# Mutating a minibinder against 5-formyltetrahydrofolate cyclo-ligase

The target is 5-formyltetrahydrofolate cyclo-ligase.

Target sequence: MTVSEAKQTQRKAGRAARKALGPEERKAANAALCAFLWQLAAVQNAQTILLYAAFGSEADLSALVEKAQAQGKTLAYPVCGEAYSLTAAVPGPDGWEMGQYGIRTPILSRSEILLPEALDLVLVPCTAFDADCFRVGMGKGYYDRYLPRCKNAVKIGIAFEAQRVEHAAVDEHDQRLDAYVTERGIYKWK

Starting binder: GEEGELGNLTPEERAQELQMIAEEATDPLEFALMLEAVKITAASVPALKKAGFSHEQTMSIASALWKALKEKIDDEMYKRRKAQAAQ

All structures and mutation effects described here come from computation, not experiment.

## p.Ile21Leu

What does p.Ile21Leu do in the binder's first helix?

Prediction: The mutant is a poorer predicted binder, so the starting design remains the incumbent. Ile21 rests against target Tyr101, whereas the leucine mutant cannot be placed reliably. The side chains are equal in size, so branching may matter.

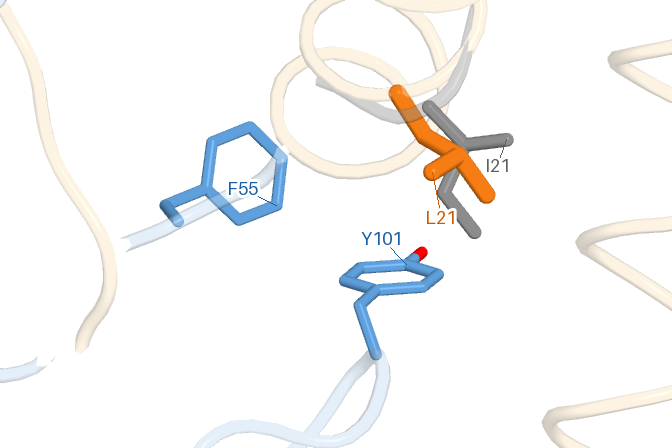
The p.Ile21Leu site, with the old side chain gray, the new one orange, and target Phe55 and Tyr101 blue. The close-ups each come from a single predicted structure, whose polar contacts are dashed; the text goes by what most predictions agree on, which may be fewer bonds.

## p.Glu17Arg

How does the first-helix charge reversal p.Glu17Arg fare?

Prediction: It is computed to be unfavorable and is dropped. Glu17 touches target Gln100 and Tyr101 and hydrogen-bonds to the Tyr101 backbone. Arginine keeps only the Tyr101 packing, and binder Glu13 and Gln16 lose their bonds to target Gln100, suggesting a poorer fit along this loop.

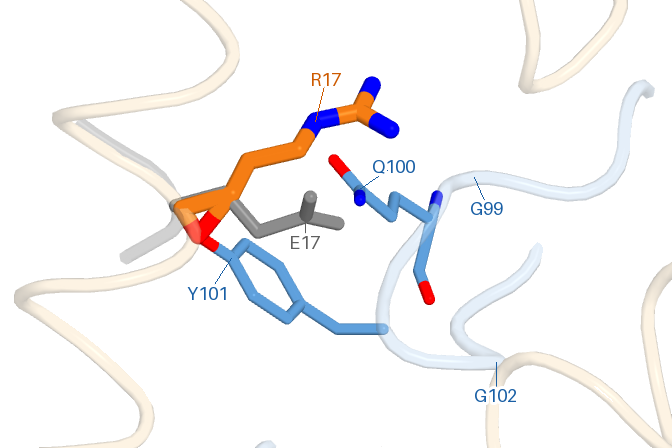
Binder p.Glu17Arg beside target Gln100 and Tyr101.

## p.Trp66Tyr and p.Asp75Leu

What follows from pairing p.Trp66Tyr with p.Asp75Leu in the third helix?

Prediction: The pair is predicted to be helpful, and this mutant becomes the incumbent. Tyr66 retains tryptophan's contacts with target Tyr101 and Gly102 and adds a hydrogen bond to the Tyr101 backbone. Nonpolar Leu75 settles against target Pro23, which aspartate only grazes, while binder Ile21 eases off target Tyr101. Either mutation could account for the gain.

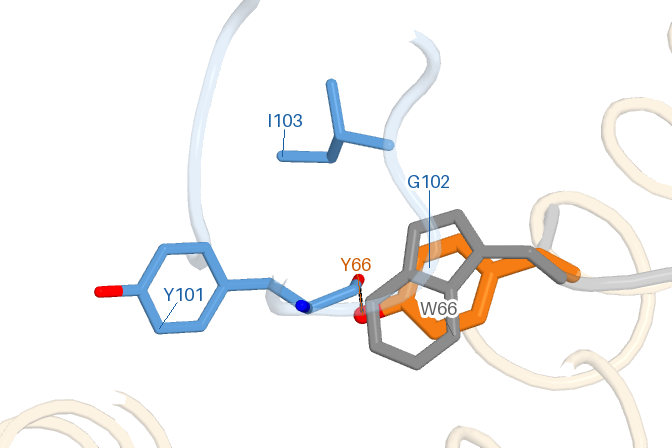
Binder p.Trp66Tyr with target Tyr101, Gly102 and Ile103.

## p.Glu30Trp

What happens with p.Glu30Trp in the second helix?

Prediction: The predicted effect is strongly negative, and the incumbent stays. Glu30 forms a salt bridge with target Lys19, which bulky, uncharged tryptophan cannot reproduce. That loss is a plausible cause, though the mutant yields no dependable complex to inspect.

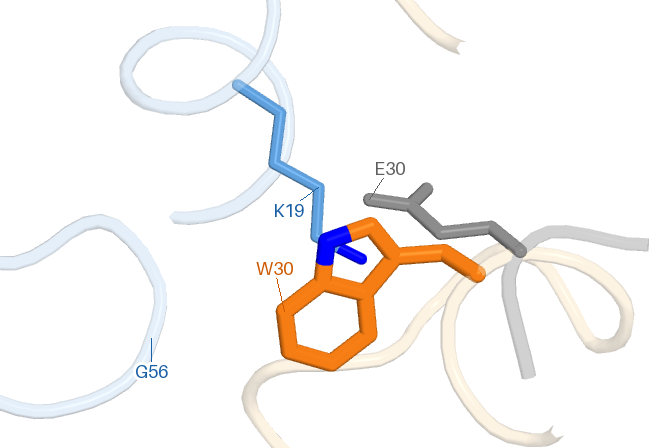
Binder p.Glu30Trp near target Lys19 and Gly56.

## p.Leu9Ser and p.Glu24Arg

How does the binder respond to p.Leu9Ser in its opening loop plus p.Glu24Arg in its first helix?

Prediction: This is a far poorer predicted binder and is set aside. In the incumbent, Leu9 touches target Gln100, while Glu24 pairs with target Arg18 and Lys19, lies against Phe55 and Gly56, and hydrogen-bonds to Ser57. The mutant's placement is uncertain. Arginine is probably repelled by this basic patch, but the serine may contribute too.

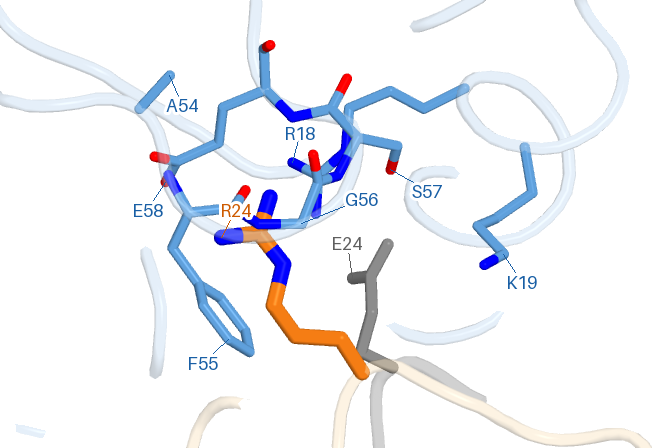
Binder p.Glu24Arg, overlaid on the incumbent's pose, with target Arg18, Lys19, Phe55 and Ser57.

## p.Glu23Trp and p.Glu56Leu

What comes of p.Glu23Trp in the first helix with p.Glu56Leu in the third?

Prediction: Together they are computed to be highly unfavorable, and neither is kept. The backbone of binder Glu23 hydrogen-bonds to target Arg15, and binder Glu56 bonds to the backbone of target Asp94 despite their shared charge. Both replacements put hydrophobic groups beside charged residues, but without a trustworthy mutant structure the cause stays open.

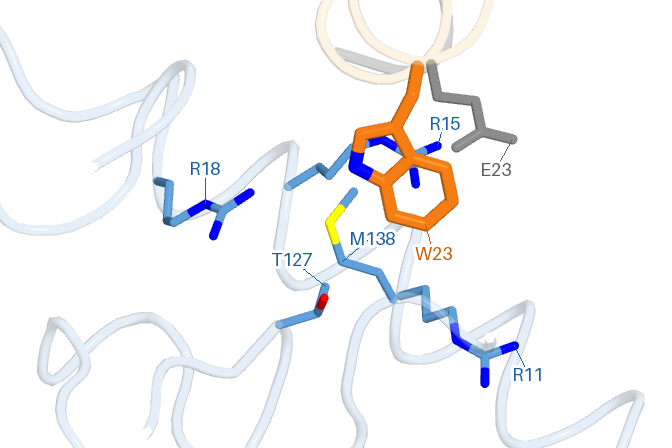
Binder p.Glu23Trp among target Arg11, Arg15 and Arg18.

## p.Glu24His

What does p.Glu24His do alone?

Prediction: It is predicted to be very harmful, so Glu24 stays. No reliable arrangement emerges for the mutant. Mostly neutral histidine is presumably a poor substitute for a carboxylate that both attracts target Arg18 and Lys19 and accepts hydrogen bonds from Ser57.

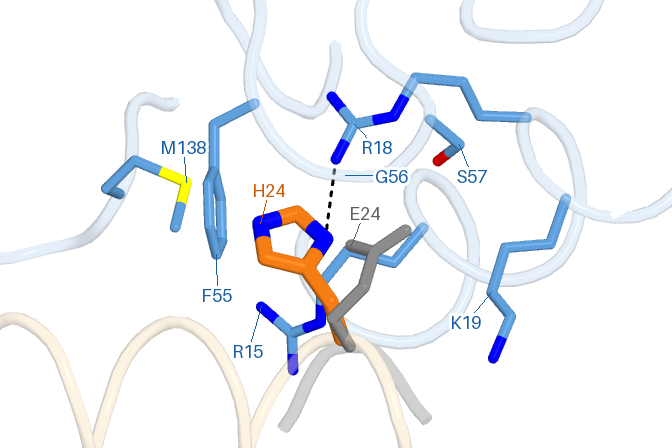
Binder p.Glu24His with target Arg18, Lys19 and Ser57.

## p.His55Arg and p.Ser63Arg

How do p.His55Arg and p.Ser63Arg play out in the third helix?

Prediction: The mutant is a much poorer predicted binder and is discarded. Arg55 keeps histidine's bond to the target Trp96 backbone and adds one to the Asp94 backbone, but sits near target Arg110. Arg63, like serine, touches target Arg104, now with a matching charge, and also reaches Met98. Repulsion may outweigh these additions. Elsewhere, bonds to target Gln100 and the bridge from binder Glu24 to target Lys19 disappear.

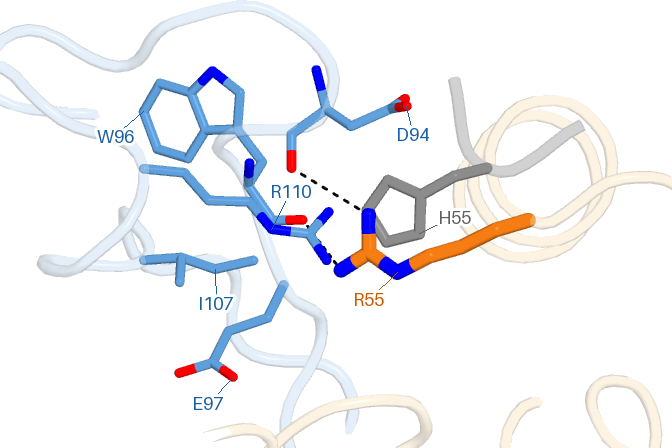
Binder p.His55Arg near target Asp94, Trp96 and Arg110.

## p.Glu17Ser and p.Glu24Asp

What if p.Glu17Ser and p.Glu24Asp shorten two first-helix side chains?

Prediction: The predicted effect is negative, and both glutamates remain. Ser17 still touches target Tyr101 but loses the bond to its backbone. Asp24 keeps target Lys19, Phe55 and the Ser57 side chain, yet misses Arg18, Gly56 and the Ser57 backbone. Reach appears to matter as well as charge, although the two effects cannot be separated.

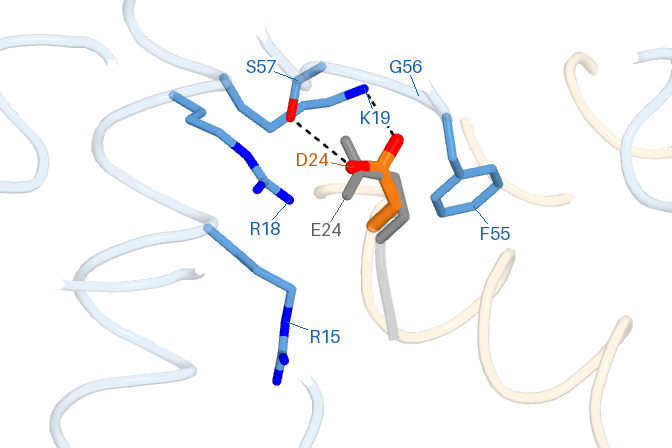
Binder p.Glu24Asp with target Arg18, Lys19, Phe55 and Ser57.

## p.Val38Asn

What is the effect of p.Val38Asn in the second helix?

Prediction: It is computed to be unfavorable, so valine stays. Val38 offers a nonpolar surface to target Tyr101. Asparagine adds hydrogen bonds to target Gln100 and the Tyr101 backbone, but the binder shifts, and its Glu13, Gln16 and Glu17 lose their bonds to that loop. The new bonds seem not to repay the old.

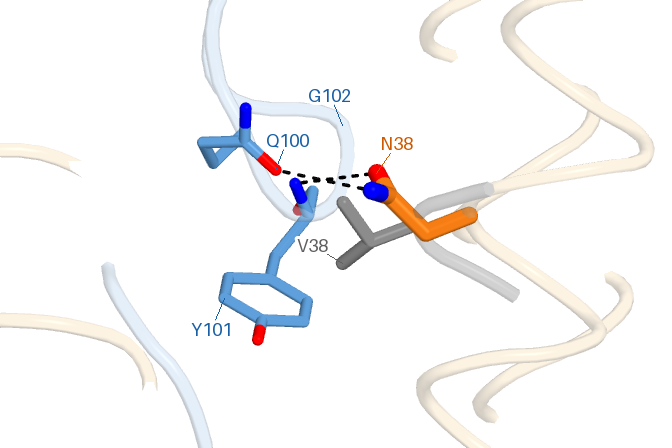
Binder p.Val38Asn beside target Gln100, Tyr101 and Gly102.

## p.Glu17Arg and p.Glu56Asp

How does p.Glu17Arg behave alongside the third-helix mutation p.Glu56Asp?

Prediction: The pair is predicted to be harmless but brings no gain, leaving the incumbent in place. Arg17 bonds to the backbone of target Gln100 instead of Tyr101. Asp56 preserves both the hydrogen bond and the like-charge proximity at target Asp94, and adds packing. It might offset arginine's earlier cost, but the incumbent has also changed since then.

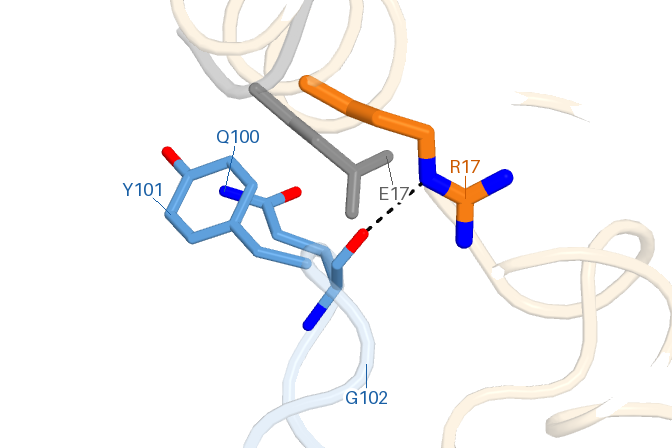
Binder p.Glu17Arg with target Gln100, Tyr101 and Gly102.

## p.Met20Glu and p.Ile21Leu

What do the first-helix neighbors p.Met20Glu and p.Ile21Leu do together?

Prediction: Their computed effect is about neutral, and neither is adopted. Glu20 stays against target Phe55 and Tyr101, trading methionine's contact with Met138 for a salt bridge to Lys140. Leu21 meets both aromatic rings more fully than isoleucine. Binder Glu23 gains a bridge to target Arg15, while binder Gln16 loses its bond to target Gln100, so gains and losses may cancel.

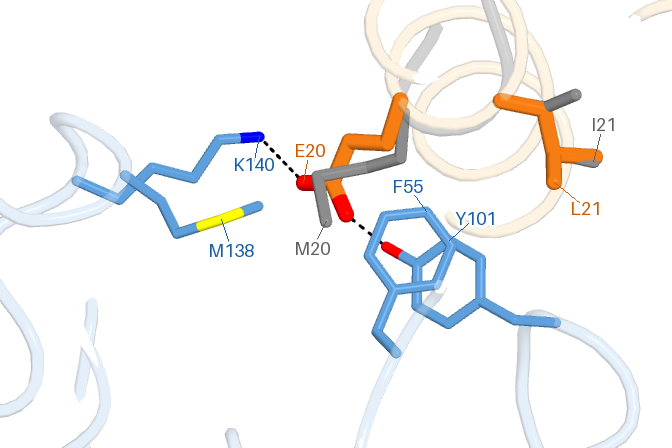
Binder p.Met20Glu and p.Ile21Leu with target Phe55, Tyr101, Met138 and Lys140.

## p.Met20Phe

How does an aromatic ring, introduced by p.Met20Phe, fare here?

Prediction: The mutation is predicted to be harmful and is not kept. Phenylalanine retains methionine's contacts with target Phe55, Tyr101 and Met138 and adds Gly56, so the contacts do not explain the result. A rigid, bulky ring may simply fit less comfortably.

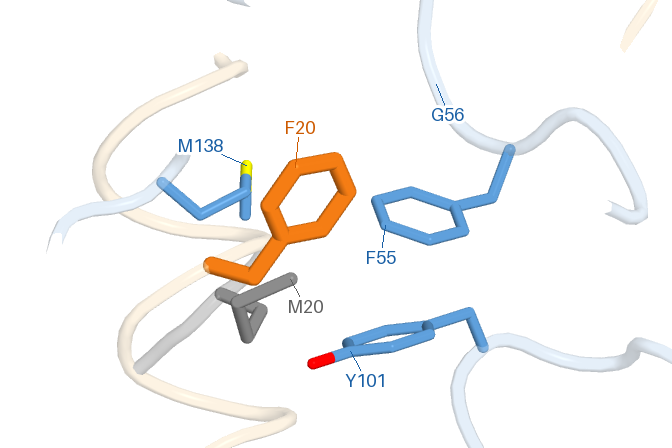
Binder p.Met20Phe among target Phe55, Gly56, Tyr101 and Met138.

## p.Ala42Arg

What does p.Ala42Arg change in the second helix?

Prediction: The mutant is a better predicted binder and takes over as incumbent. Alanine makes no consistent contact, whereas arginine reaches the backbone of target Gly99. Its long, hydrogen-bond-donating side chain probably adds an attachment to this loop without displacing others.

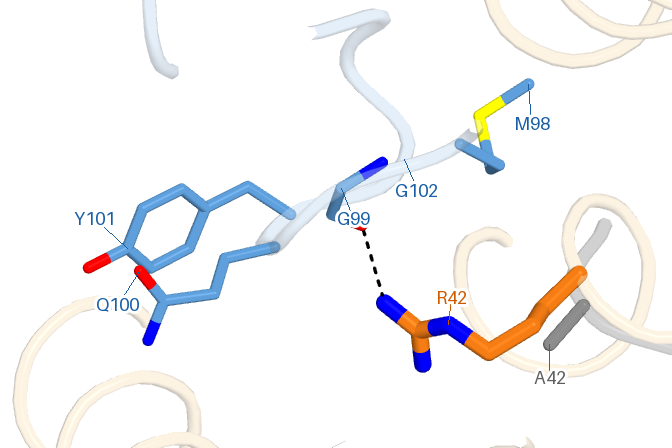
Binder p.Ala42Arg beside target Met98, Gly99 and Gln100.

## p.Tyr66Gln

What happens when p.Tyr66Gln replaces a third-helix ring with an amide?

Prediction: The predicted effect is positive, making this the incumbent. Tyrosine lies against target Tyr101 and Gly102 and bonds to the Tyr101 backbone, while glutamine only brushes that stretch. Binder Glu5 gains a salt bridge with target Arg110, and binder Leu75 leaves target Pro23. The local contacts do not explain the gain, though the distant bridge may contribute.

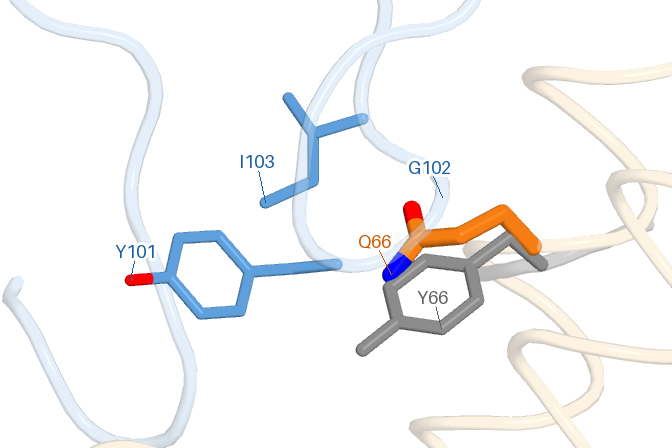
Binder p.Tyr66Gln near target Tyr101, Gly102 and Ile103.

## p.Glu23Ile and p.Tyr78Glu

What results from p.Glu23Ile in the first helix with p.Tyr78Glu in the third?

Prediction: Predicted binding is about unchanged, and the incumbent stands. Ile23 replaces glutamate's salt bridge and hydrogen bond to target Arg15 with simple packing. Glu78 keeps tyrosine's contact with target Pro23 but not Gly22, and binder Leu75 returns to that proline. The lost contacts look replaceable, at least in this combination.

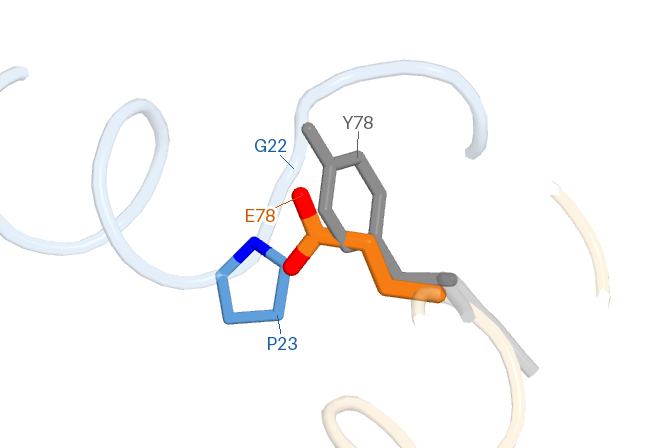
Binder p.Tyr78Glu beside target Gly22 and Pro23.

## p.Met20Val

How does the smaller side chain of p.Met20Val compare?

Prediction: It is predicted to be harmless, with no advantage, so Met20 stays. Valine still meets target Phe55 and Tyr101 but not Met138, and binder Glu5 loses its bridge to target Arg110. Covering the aromatic pair may be enough, and that bridge appears dispensable.

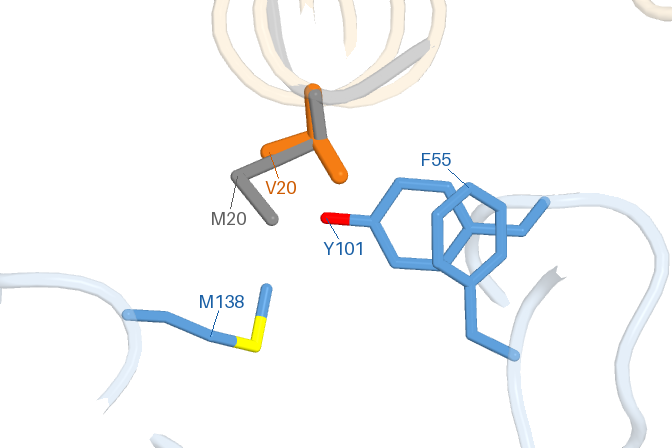
Binder p.Met20Val with target Phe55, Tyr101 and Met138.

## What does this target want from a binder?

The best design carries p.Ala42Arg, p.Trp66Gln (by way of tyrosine) and p.Asp75Leu, and is a far better predicted binder than the start.

Final binder: GEEGELGNLTPEERAQELQMIAEEATDPLEFALMLEAVKITRASVPALKKAGFSHEQTMSIASALQKALKEKIDLEMYKRRKAQAAQ

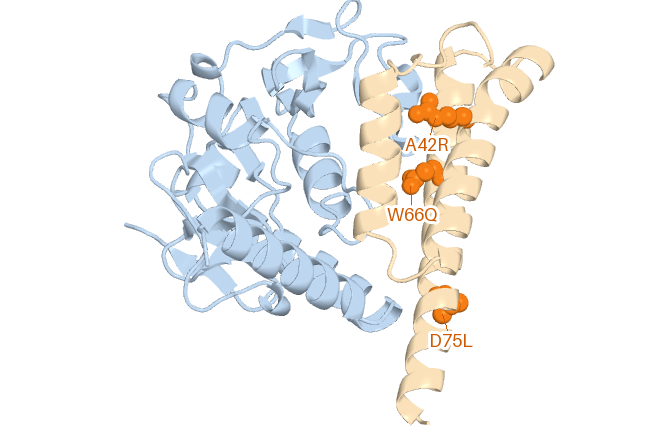
The whole final complex, with the target pale blue, the binder pale orange and side chains that differ from the start as orange spheres.

The predictions most clearly favor glutamate at binder positions 24 and 30, both facing target Lys19, with Glu24 also reaching Arg18 and Ser57. Along the target loop from Gly99 to Tyr101, they favor backbone hydrogen bonds from binder Glu17 and Arg42 and a nonpolar Val38. Many poorer mutants lose the bonds from binder Glu13 and Gln16 to target Gln100, so these seem worth preserving.

Against target Phe55 and Tyr101, binder position 20 accepts methionine or valine, or glutamate when paired with Leu21, but phenylalanine is disfavored. At binder position 66, glutamate is preferred to tyrosine despite touching less.

The predictions argue against removing the acids at binder positions 24 and 30, and against new hydrogen bonds that displace established ones. They also disfavor arginines at binder positions 55 and 63, near target arginines, and hydrophobic residues at 23 and 56, though each of those warnings rests on a double mutant.